Shaping a nanobody against an Ignavibacteria N-acetyltransferase

This site mixes greasy side chains with polar ones across strands, loops and a helix, so a binder has to cover the hydrophobic parts without stranding groups that need hydrogen bonds. The target is an N-acetyltransferase from Ignavibacteria, possibly one domain of it, and the binder is a nanobody. Nothing here has been made or assayed; structures and binding outcomes alike are predictions.

Target sequence: MNDEVKHSKEKQLFFIDIGNQRAELKYFMETENVMNVMNTYVPDSLRGKGIAGKLVEECLHYAKENSCRIIPSCSYVYSYIKKHPEFEAMLLNE

Starting nanobody: QVQLVESGGGLVQAGGSLRLSCAASGSVSDIKSMGWYRQAPGKQRELVAAIYRYVGTYYADSVKGRFTLSRDNAKNTVYLQMNSLKPEDTAVYYCNVLLDEPYWGQGTQVTVSS

Predicted starting complex, target first:
């Protein structure tokens, strides 16, 4: 179904396709163990449905499984982590 | 478009110091991080130090206490002060600036003789 988060390691991208619209989270691997989460985009028509949170959560679980530290370059991801203490230890310099 | 101007590399004896500079210009209104990577011959590129918007400054363990990263926000310029240099620090040092995507300098050679 269209609310499943997909991951392209080649493009360093998590995304959800709903109809002809795409919500996405872009990252960059600074090192093999440090993930820089650069931005999160949700089209206006898809806002208010928890989609950005799904993208971030999937990204953070992937990073945790791979023992990555997180640089939250986008304000949404930073705010999400501060609200979810289980991920706060993953922040770079924690 | 982003333009990066690097300077400050060179040859120095072990125990010496160098200061690298990287100035970012052009479409640079939303810089998310600035920093330095290095690559020695036959080795993979490694992160040396970077200043990030929300998590502050990172230093690789191999340079902690010897290198200091600072930034002049008005000039969009980052400086790497490298003290107590070792032959193991010999590498090409690359400036990296993150906006929507990463931008890289051409690299500057640092050579530390024993």
């Amino acid at each position: 179904m269209n609310d499943e988060v997909k991951h392209s390691k080649e493009k360093q991208l998590f995304f959800i396709d709903i109809g002809n619209q795409r919500a996405e989270l872009k990252y960059f691997m600074e090192t093999e163990n440090v993930m820089n989460v650069m931005n999160t985009y949700v089209p206006d028509s898809l806002r208010g449905k928890g989609i950005a949170g799904k993208l971030v959560e999937e990204c953070l679980h992937y990073a945790k499984e791979n023992s990555c530290r997180i640089i939250p370059s986008c304000s949404y991801v930073y705010s999400y982590i501060k609200k979810h203490p289980e991920f706060e230890a993953m922040l770079l310099n924690e | 478009q982003v333009q990066l101007v690097e300077s400050g590399g060179g040859l120095v004896q072990a125990g010496g110091s160098l200061r690298l500079s990287c100035a970012a210009s052009g479409s640079v209104s939303d810089i998310k991080s600035m920093g330095w990577y290095r690559q020695a011959p036959g080795k993979q590129r490694e992160l040396v130090a970077a200043i990030y918007r929300y998590v502050g400054t990172y230093y690789a363990d191999s340079v902690k206490g010897r290198f200091t990263l600072s930034r002049d926000n008005a000039k969009n310029t980052v400086y790497l002060q490298m003290n107590s240099l070792k032959p193991e620090d010999t590498a090409v040092y690359y400036c990296n600036v993150l906006l929507d995507e990463p931008y890289w300098g051409q690299g500057t050679q640092v050579t530390v003789s024993s």

Numbering is sequential along each chain rather than by an antibody scheme. Every swap is in the nanobody, and each round is compared with the working design, the best so far.

Round 1 combines Tyr52His, Arg53Ser and Tyr58Glu in CDR2 with Leu98Glu in CDR3. Tyr52 lies against target Ile71 and Leu92, Tyr58 against target Leu92, and Leu98 against target Met38, while Arg53 has no lasting contact. The variant is predicted to bind far worse. It cannot be placed reliably on the target, perhaps because so much hydrophobic contact turns polar at once.

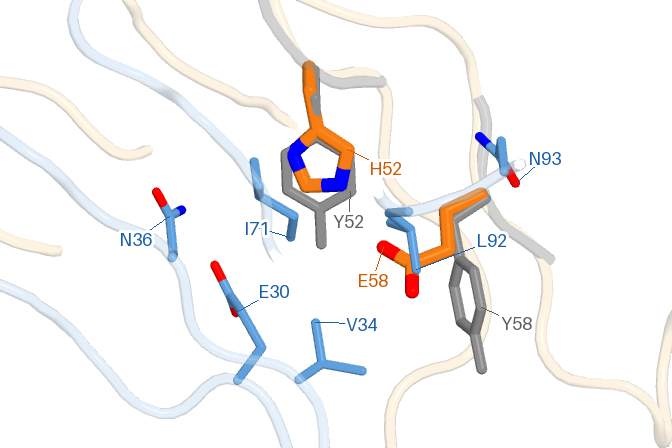
Tyr52His and Tyr58Glu, overlaid on the earlier pose near target Glu30, Ile71 and Leu92, with old side chains gray, new ones orange and target residues blue. Throughout, dashed lines are the polar contacts of just the one model drawn; the text follows the consensus of the predictions, so the two can differ.

Round 2 tries Lys32Gln, Tyr54Trp, Thr57Gln and Leu98Val. Lys32, in CDR1, touches target Ser73 and hydrogen-bonds to the target Met38 backbone. Tyr54 rests on target Pro72, Ser73, Ser75 and Tyr78, Thr57's backbone bonds to target Asn93, and Leu98 covers target Met38. The modelled interaction gets weaker. Positions 57 and 98 keep their partners, but Gln32 loses the backbone bond and Trp54 leaves target Pro72; either loss could contribute.

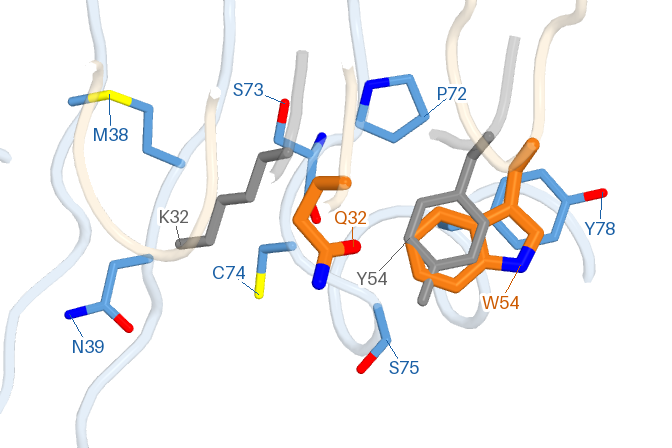
Tyr54Trp and Lys32Gln beside target Met38, Pro72, Ser73 and Tyr78.

Round 3 pairs Asp30Ser in CDR1 with Asp100Tyr in CDR3. Asp30 has no stable partner, and Asp100 only grazes target Met38 and Asn39. The pair is favored by the calculation and enters the working design. Tyr100 lies against target Asn39 and makes a backbone hydrogen bond with it, while Ser30 stays unengaged. That contact may help, as may shedding negative charge near an acidic target.

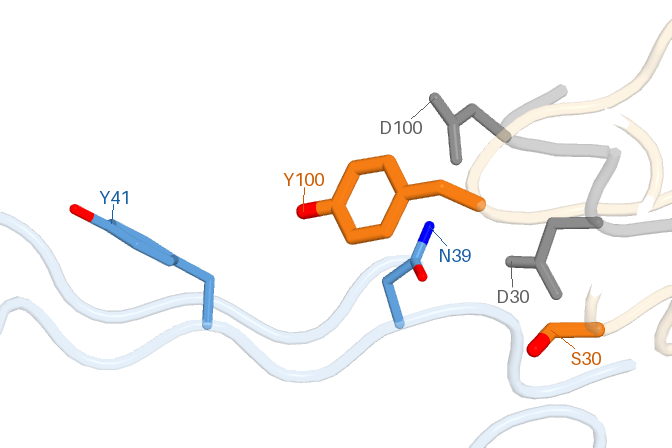
Asp100Tyr and Asp30Ser, with target Asn39 and Tyr41.

Round 4 is Pro102Gln in CDR3. The proline touches target Phe28 in the starting model but holds no consistent contact in the working design. This variant is expected to be a stronger binder and is carried forward. Gln102 reaches target Phe28 and Met38, and nanobody Tyr52 gains a hydrogen bond to target Glu30. A longer, more flexible residue probably settles better onto these strands.

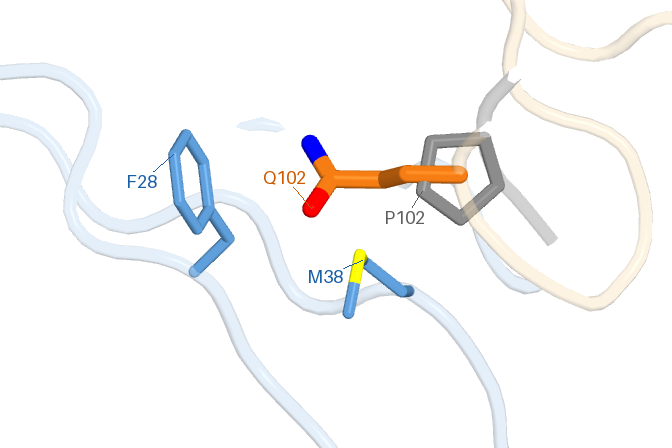
Pro102Gln next to target Phe28 and Met38.

Round 5 makes Tyr52Met and Tyr59Lys in CDR2. Tyr52 now bonds to target Glu30 and leans on Ile71; Tyr59 has no regular partner. Predicted binding is much worse. Met52 still touches target Ile71, but the hydrogen bond goes, and nanobody Val55 loses its own contact with that isoleucine. A flexible chain may support this patch poorly, though Lys59, still unengaged, could share the blame.

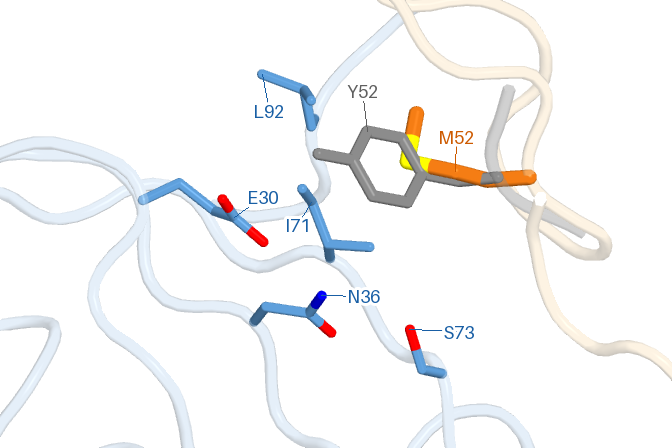
Tyr52Met among target Glu30, Asn36 and Ile71.

Round 6 brings Tyr59His and Tyr100Met, replacing an unengaged tyrosine and the one bonded to target Asn39. The modelled interaction hardly changes, so the working design stays. His59 finds no partner, and Met100 merely brushes target Asn39 without the backbone bond, suggesting that this contact is dispensable.

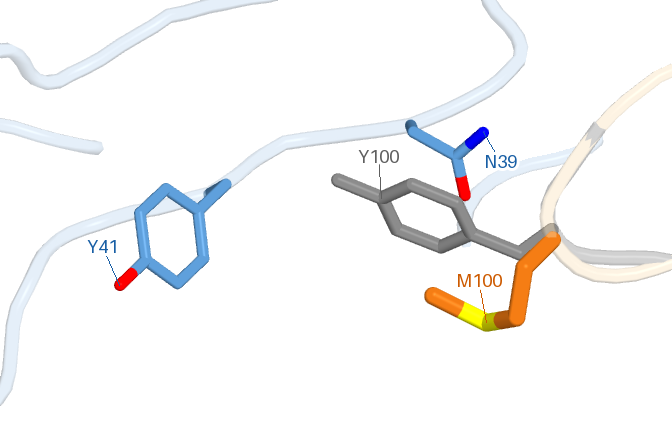
Tyr100Met near target Asn39 and Tyr41.

Round 7 groups Lys32Val, Leu98Asp, Tyr100Phe and Gln102Pro. On the target, Lys32 holds the Met38 backbone and Ser73, Leu98 covers Met38, Tyr100 meets Asn39, and Gln102 spans Phe28 and Met38. The set is strongly disfavored by the calculation. Asp98 bonds to target Asn36 but sits close to target Glu30, a likely repulsion. Val32 and Phe100 lose their hydrogen bonds, as does nanobody Tyr52, while Pro102 keeps the glutamine's partners. No single cause can be separated out.

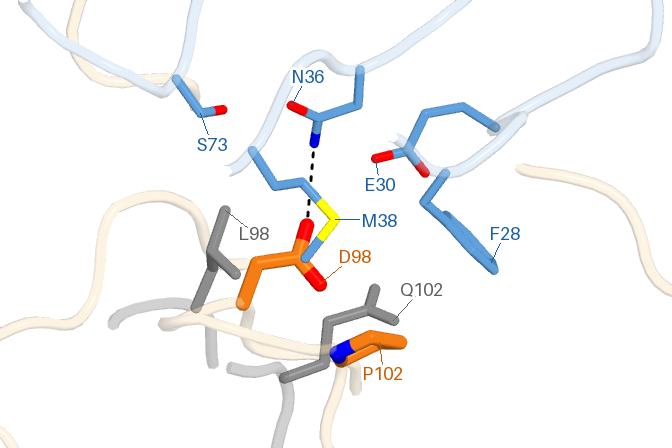
Leu98Asp and Gln102Pro facing target Phe28, Glu30, Asn36 and Met38.

Round 8 tests Tyr54Phe, Tyr58Asn, Leu98Lys and Tyr100Phe. Tyr54 sits on target Pro72, Ser75 and Tyr78, and the others on target Leu92, Met38 and Asn39, respectively. A weaker binder is expected. Lys98 forms a salt bridge with target Glu30, and Asn58 and Phe100 keep their contacts, but Phe54 leaves target Ser75 and nanobody Gln102 leaves target Met38. The salt bridge may not repay the cost of putting a charge against hydrophobic surface.

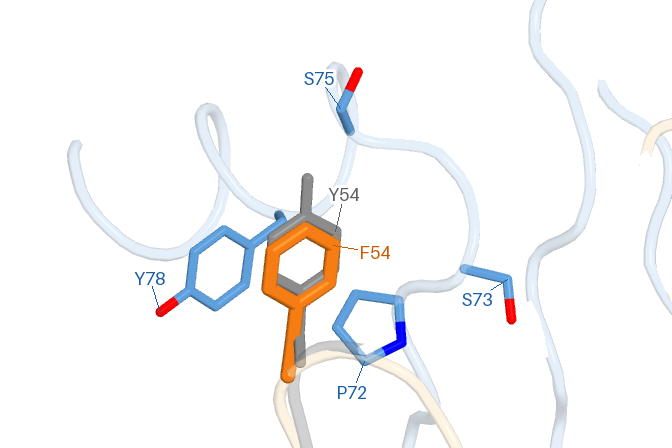
Tyr54Phe with target Pro72, Ser75 and Tyr78.

Round 9 applies Tyr52Phe and Tyr59Phe, removing the hydroxyl from the ring that meets target Glu30 and Ile71 and from one with no partner. Predicted binding is about the same, and neither swap is kept. Phe52 stays on target Ile71 without the hydrogen bond, and Phe59 remains idle. The ring at 52 apparently matters more than its hydroxyl.

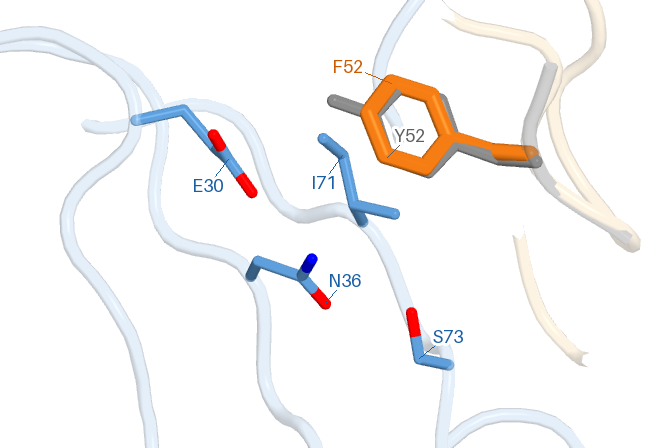
Tyr52Phe beside target Glu30 and Ile71.

Round 10 combines Tyr54Val, Tyr58Lys, Leu98Arg and Gln102Met. The old residues cover, in order, the target's Pro72 to Tyr78 patch, Leu92, Met38, and Phe28 with Met38. The modelled interaction gets far weaker. No dependable pose emerges, so any explanation is tentative, but losing the ring at 54 and crowding arginine into 98 are both plausible costs.

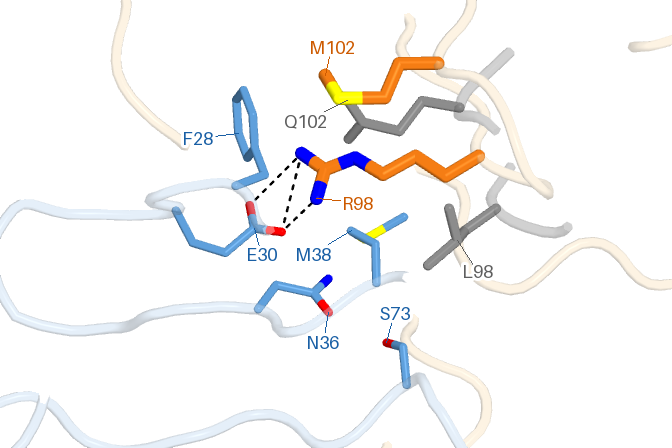
Leu98Arg and Gln102Met, with target Phe28, Glu30 and Met38.

Round 11 introduces Thr57Ser and Tyr58Ser in CDR2. Thr57 by now has no persistent contact, and Tyr58 rests on target Leu92. The calculation shows no real preference, leaving the working design as it is. Ser58 scarcely reaches target Leu92, Ser57 makes a backbone bond with target Asn93, and nanobody Tyr37 and Tyr52 settle against target Glu30. Either the ring at 58 adds little or these gains offset its loss.

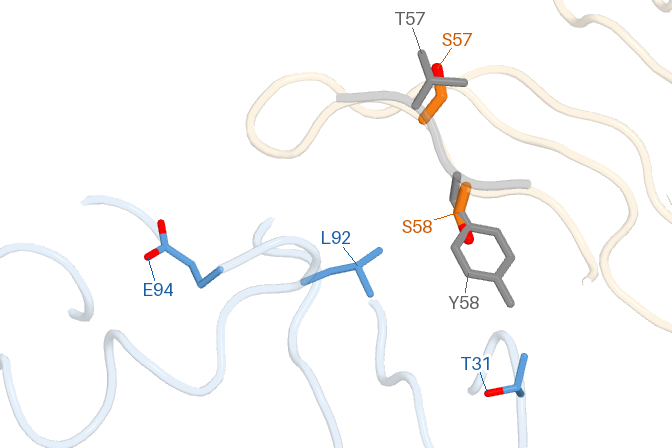
Tyr58Ser and Thr57Ser near target Thr31, Leu92 and Glu94.

Round 12 is Tyr59His alone, at a position with no steady hold on the target. The variant is predicted to bind about equally well and is not adopted. His59 makes no lasting contact either, as fits a position outside the interface.

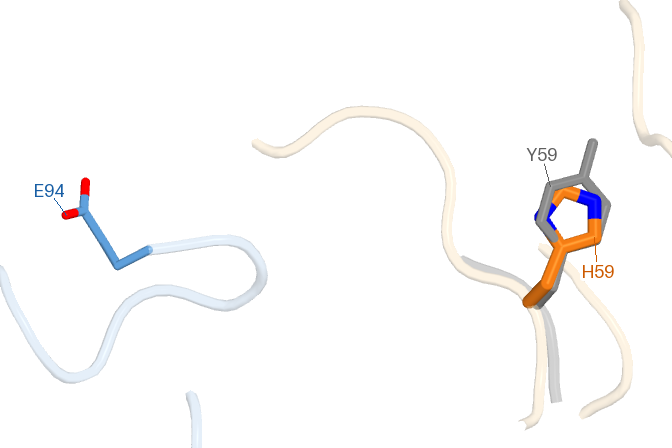
Tyr59His with target Glu94.

Round 13 pairs Tyr54Trp with Tyr58Asp, replacing the rings on the target's Pro72 to Tyr78 patch and on its Leu92. This is expected to be a much weaker binder. Both new residues still touch those sites and nanobody Lys32 gains a bond to target Asn39, but Tyr52 loses its bond to target Glu30 and Tyr100 stops packing against target Asn39. The bulky indole may shift the fit, or Asp58 may suit this acidic target poorly.

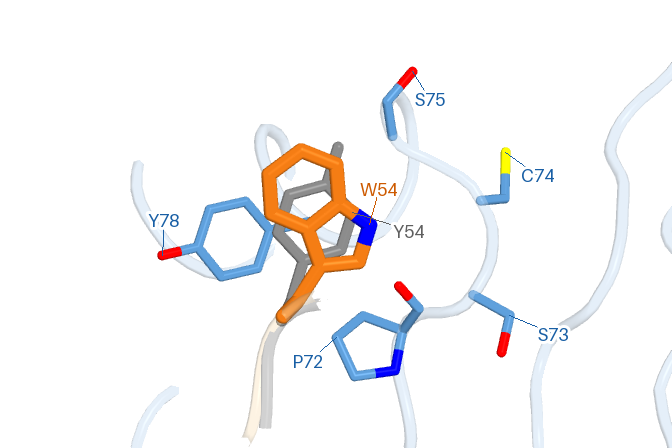
Tyr54Trp against target Pro72, Ser73, Ser75 and Tyr78.

Round 14 makes Lys32Ser and Tyr52His. Lys32 engages the target's Met38 backbone and Ser73, and Tyr52 its Glu30 and Ile71. The calculation disfavors the pair heavily. Ser32 and His52 retain target Ser73 and Ile71 but lose their hydrogen bonds, and nanobody Tyr100 again slips off target Asn39. Both replacements may be too small to fill their places.

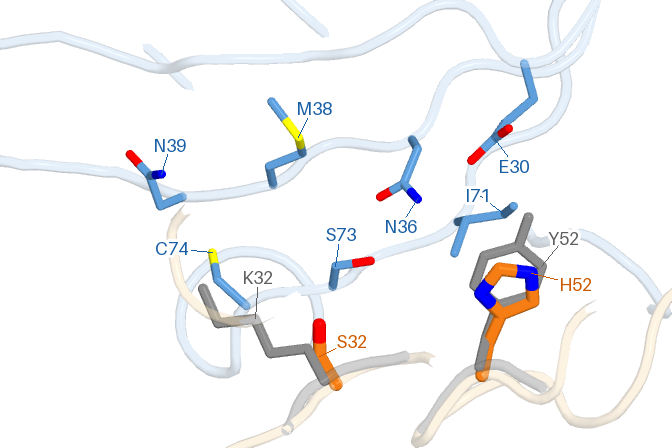
Lys32Ser and Tyr52His among target Glu30, Met38, Ile71 and Ser73.

Round 15 tries Val28Ile and Ser33Asp in CDR1 with Arg53Ile and Tyr58Lys in CDR2. Only Tyr58 has a steady partner, target Leu92. The variant is predicted to bind better and becomes the working design. Asp33 hydrogen-bonds to target Asn36 and Ser73, Ile53 lies against that serine, Lys58 keeps target Leu92, and Ile28 stays unengaged. Nanobody Lys32 adds a bond to the target Ser73 backbone, and Tyr54 also closes on that residue. This network plausibly explains the gain, though no swap is isolated.

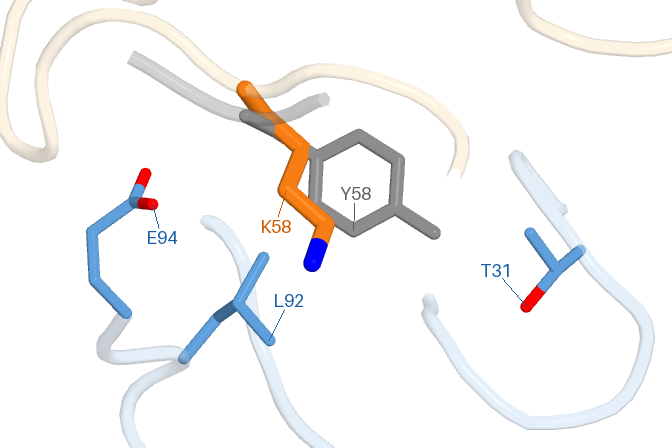
Tyr58Lys near target Thr31, Leu92 and Glu94.

Round 16 is Tyr54Phe alone, where the tyrosine covers target Pro72, Ser73, Ser75 and Tyr78. Modelled binding is essentially unchanged, and Tyr54 stays. Phenylalanine keeps the same partners, so the hydroxyl seems optional, and the other swaps look likelier causes of round 8's decline.

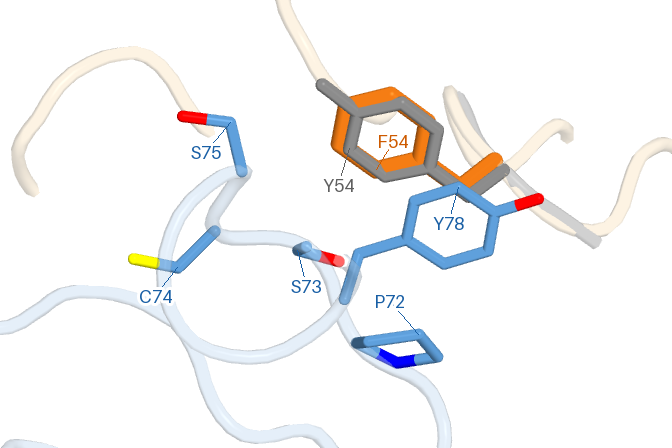
Tyr54Phe against target Pro72, Ser73, Ser75 and Tyr78.

Round 17 is Tyr52His alone, replacing the ring that bonds to target Glu30 and lies against both it and Ile71. The variant is predicted to bind far worse, with no trustworthy pose. Since phenylalanine is tolerated, histidine's smaller, more polar ring is the likely problem, and it may account for much of rounds 1 and 14.

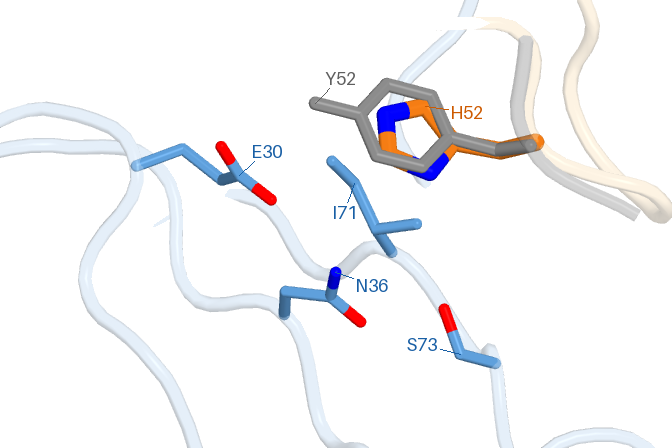
Tyr52His with target Glu30, Asn36, Ile71 and Ser73.

The best design overall comes from round 15 and carries Val28Ile, Asp30Ser, Ser33Asp, Arg53Ile, Tyr58Lys, Asp100Tyr and Pro102Gln. It has a confidently modelled interface and is predicted to bind far better than the start.

Final nanobody: QVQLVESGGGLVQAGGSLRLSCAASGSISSIKDMGWYRQAPGKQRELVAAIYIYVGTKYADSVKGRFTLSRDNAKNTVYLQMNSLKPEDTAVYYCNVLLYEQYWGQGTQVTVSS

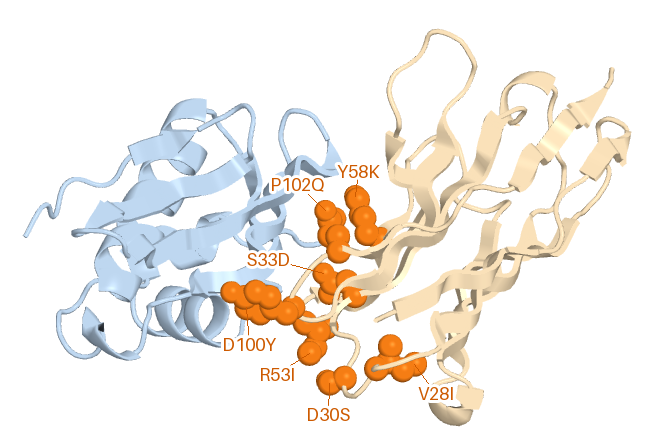
The whole final complex, with the target pale blue, the nanobody pale orange and side chains changed from the start as orange spheres.

The predictions favor tyrosine or phenylalanine at nanobody position 52, against target Ile71, and at 54, over target Pro72 and Tyr78. Around target Ser73 they favor Lys32 and Asp33 for hydrogen bonding and Ile53 for packing, although the evidence comes from grouped swaps. On the target's Phe28 and Met38 surface they favor Leu98 and Gln102, with framework Tyr37 and Trp104 also meeting target Phe28. Positions 58, 59 and 100 look more forgiving.

The clearest thing to avoid is histidine at 52. Methionine there, tryptophan or valine at 54, acids at 58, and replacements for Lys32 or Leu98 also appear only in designs predicted to bind worse, though always alongside other swaps.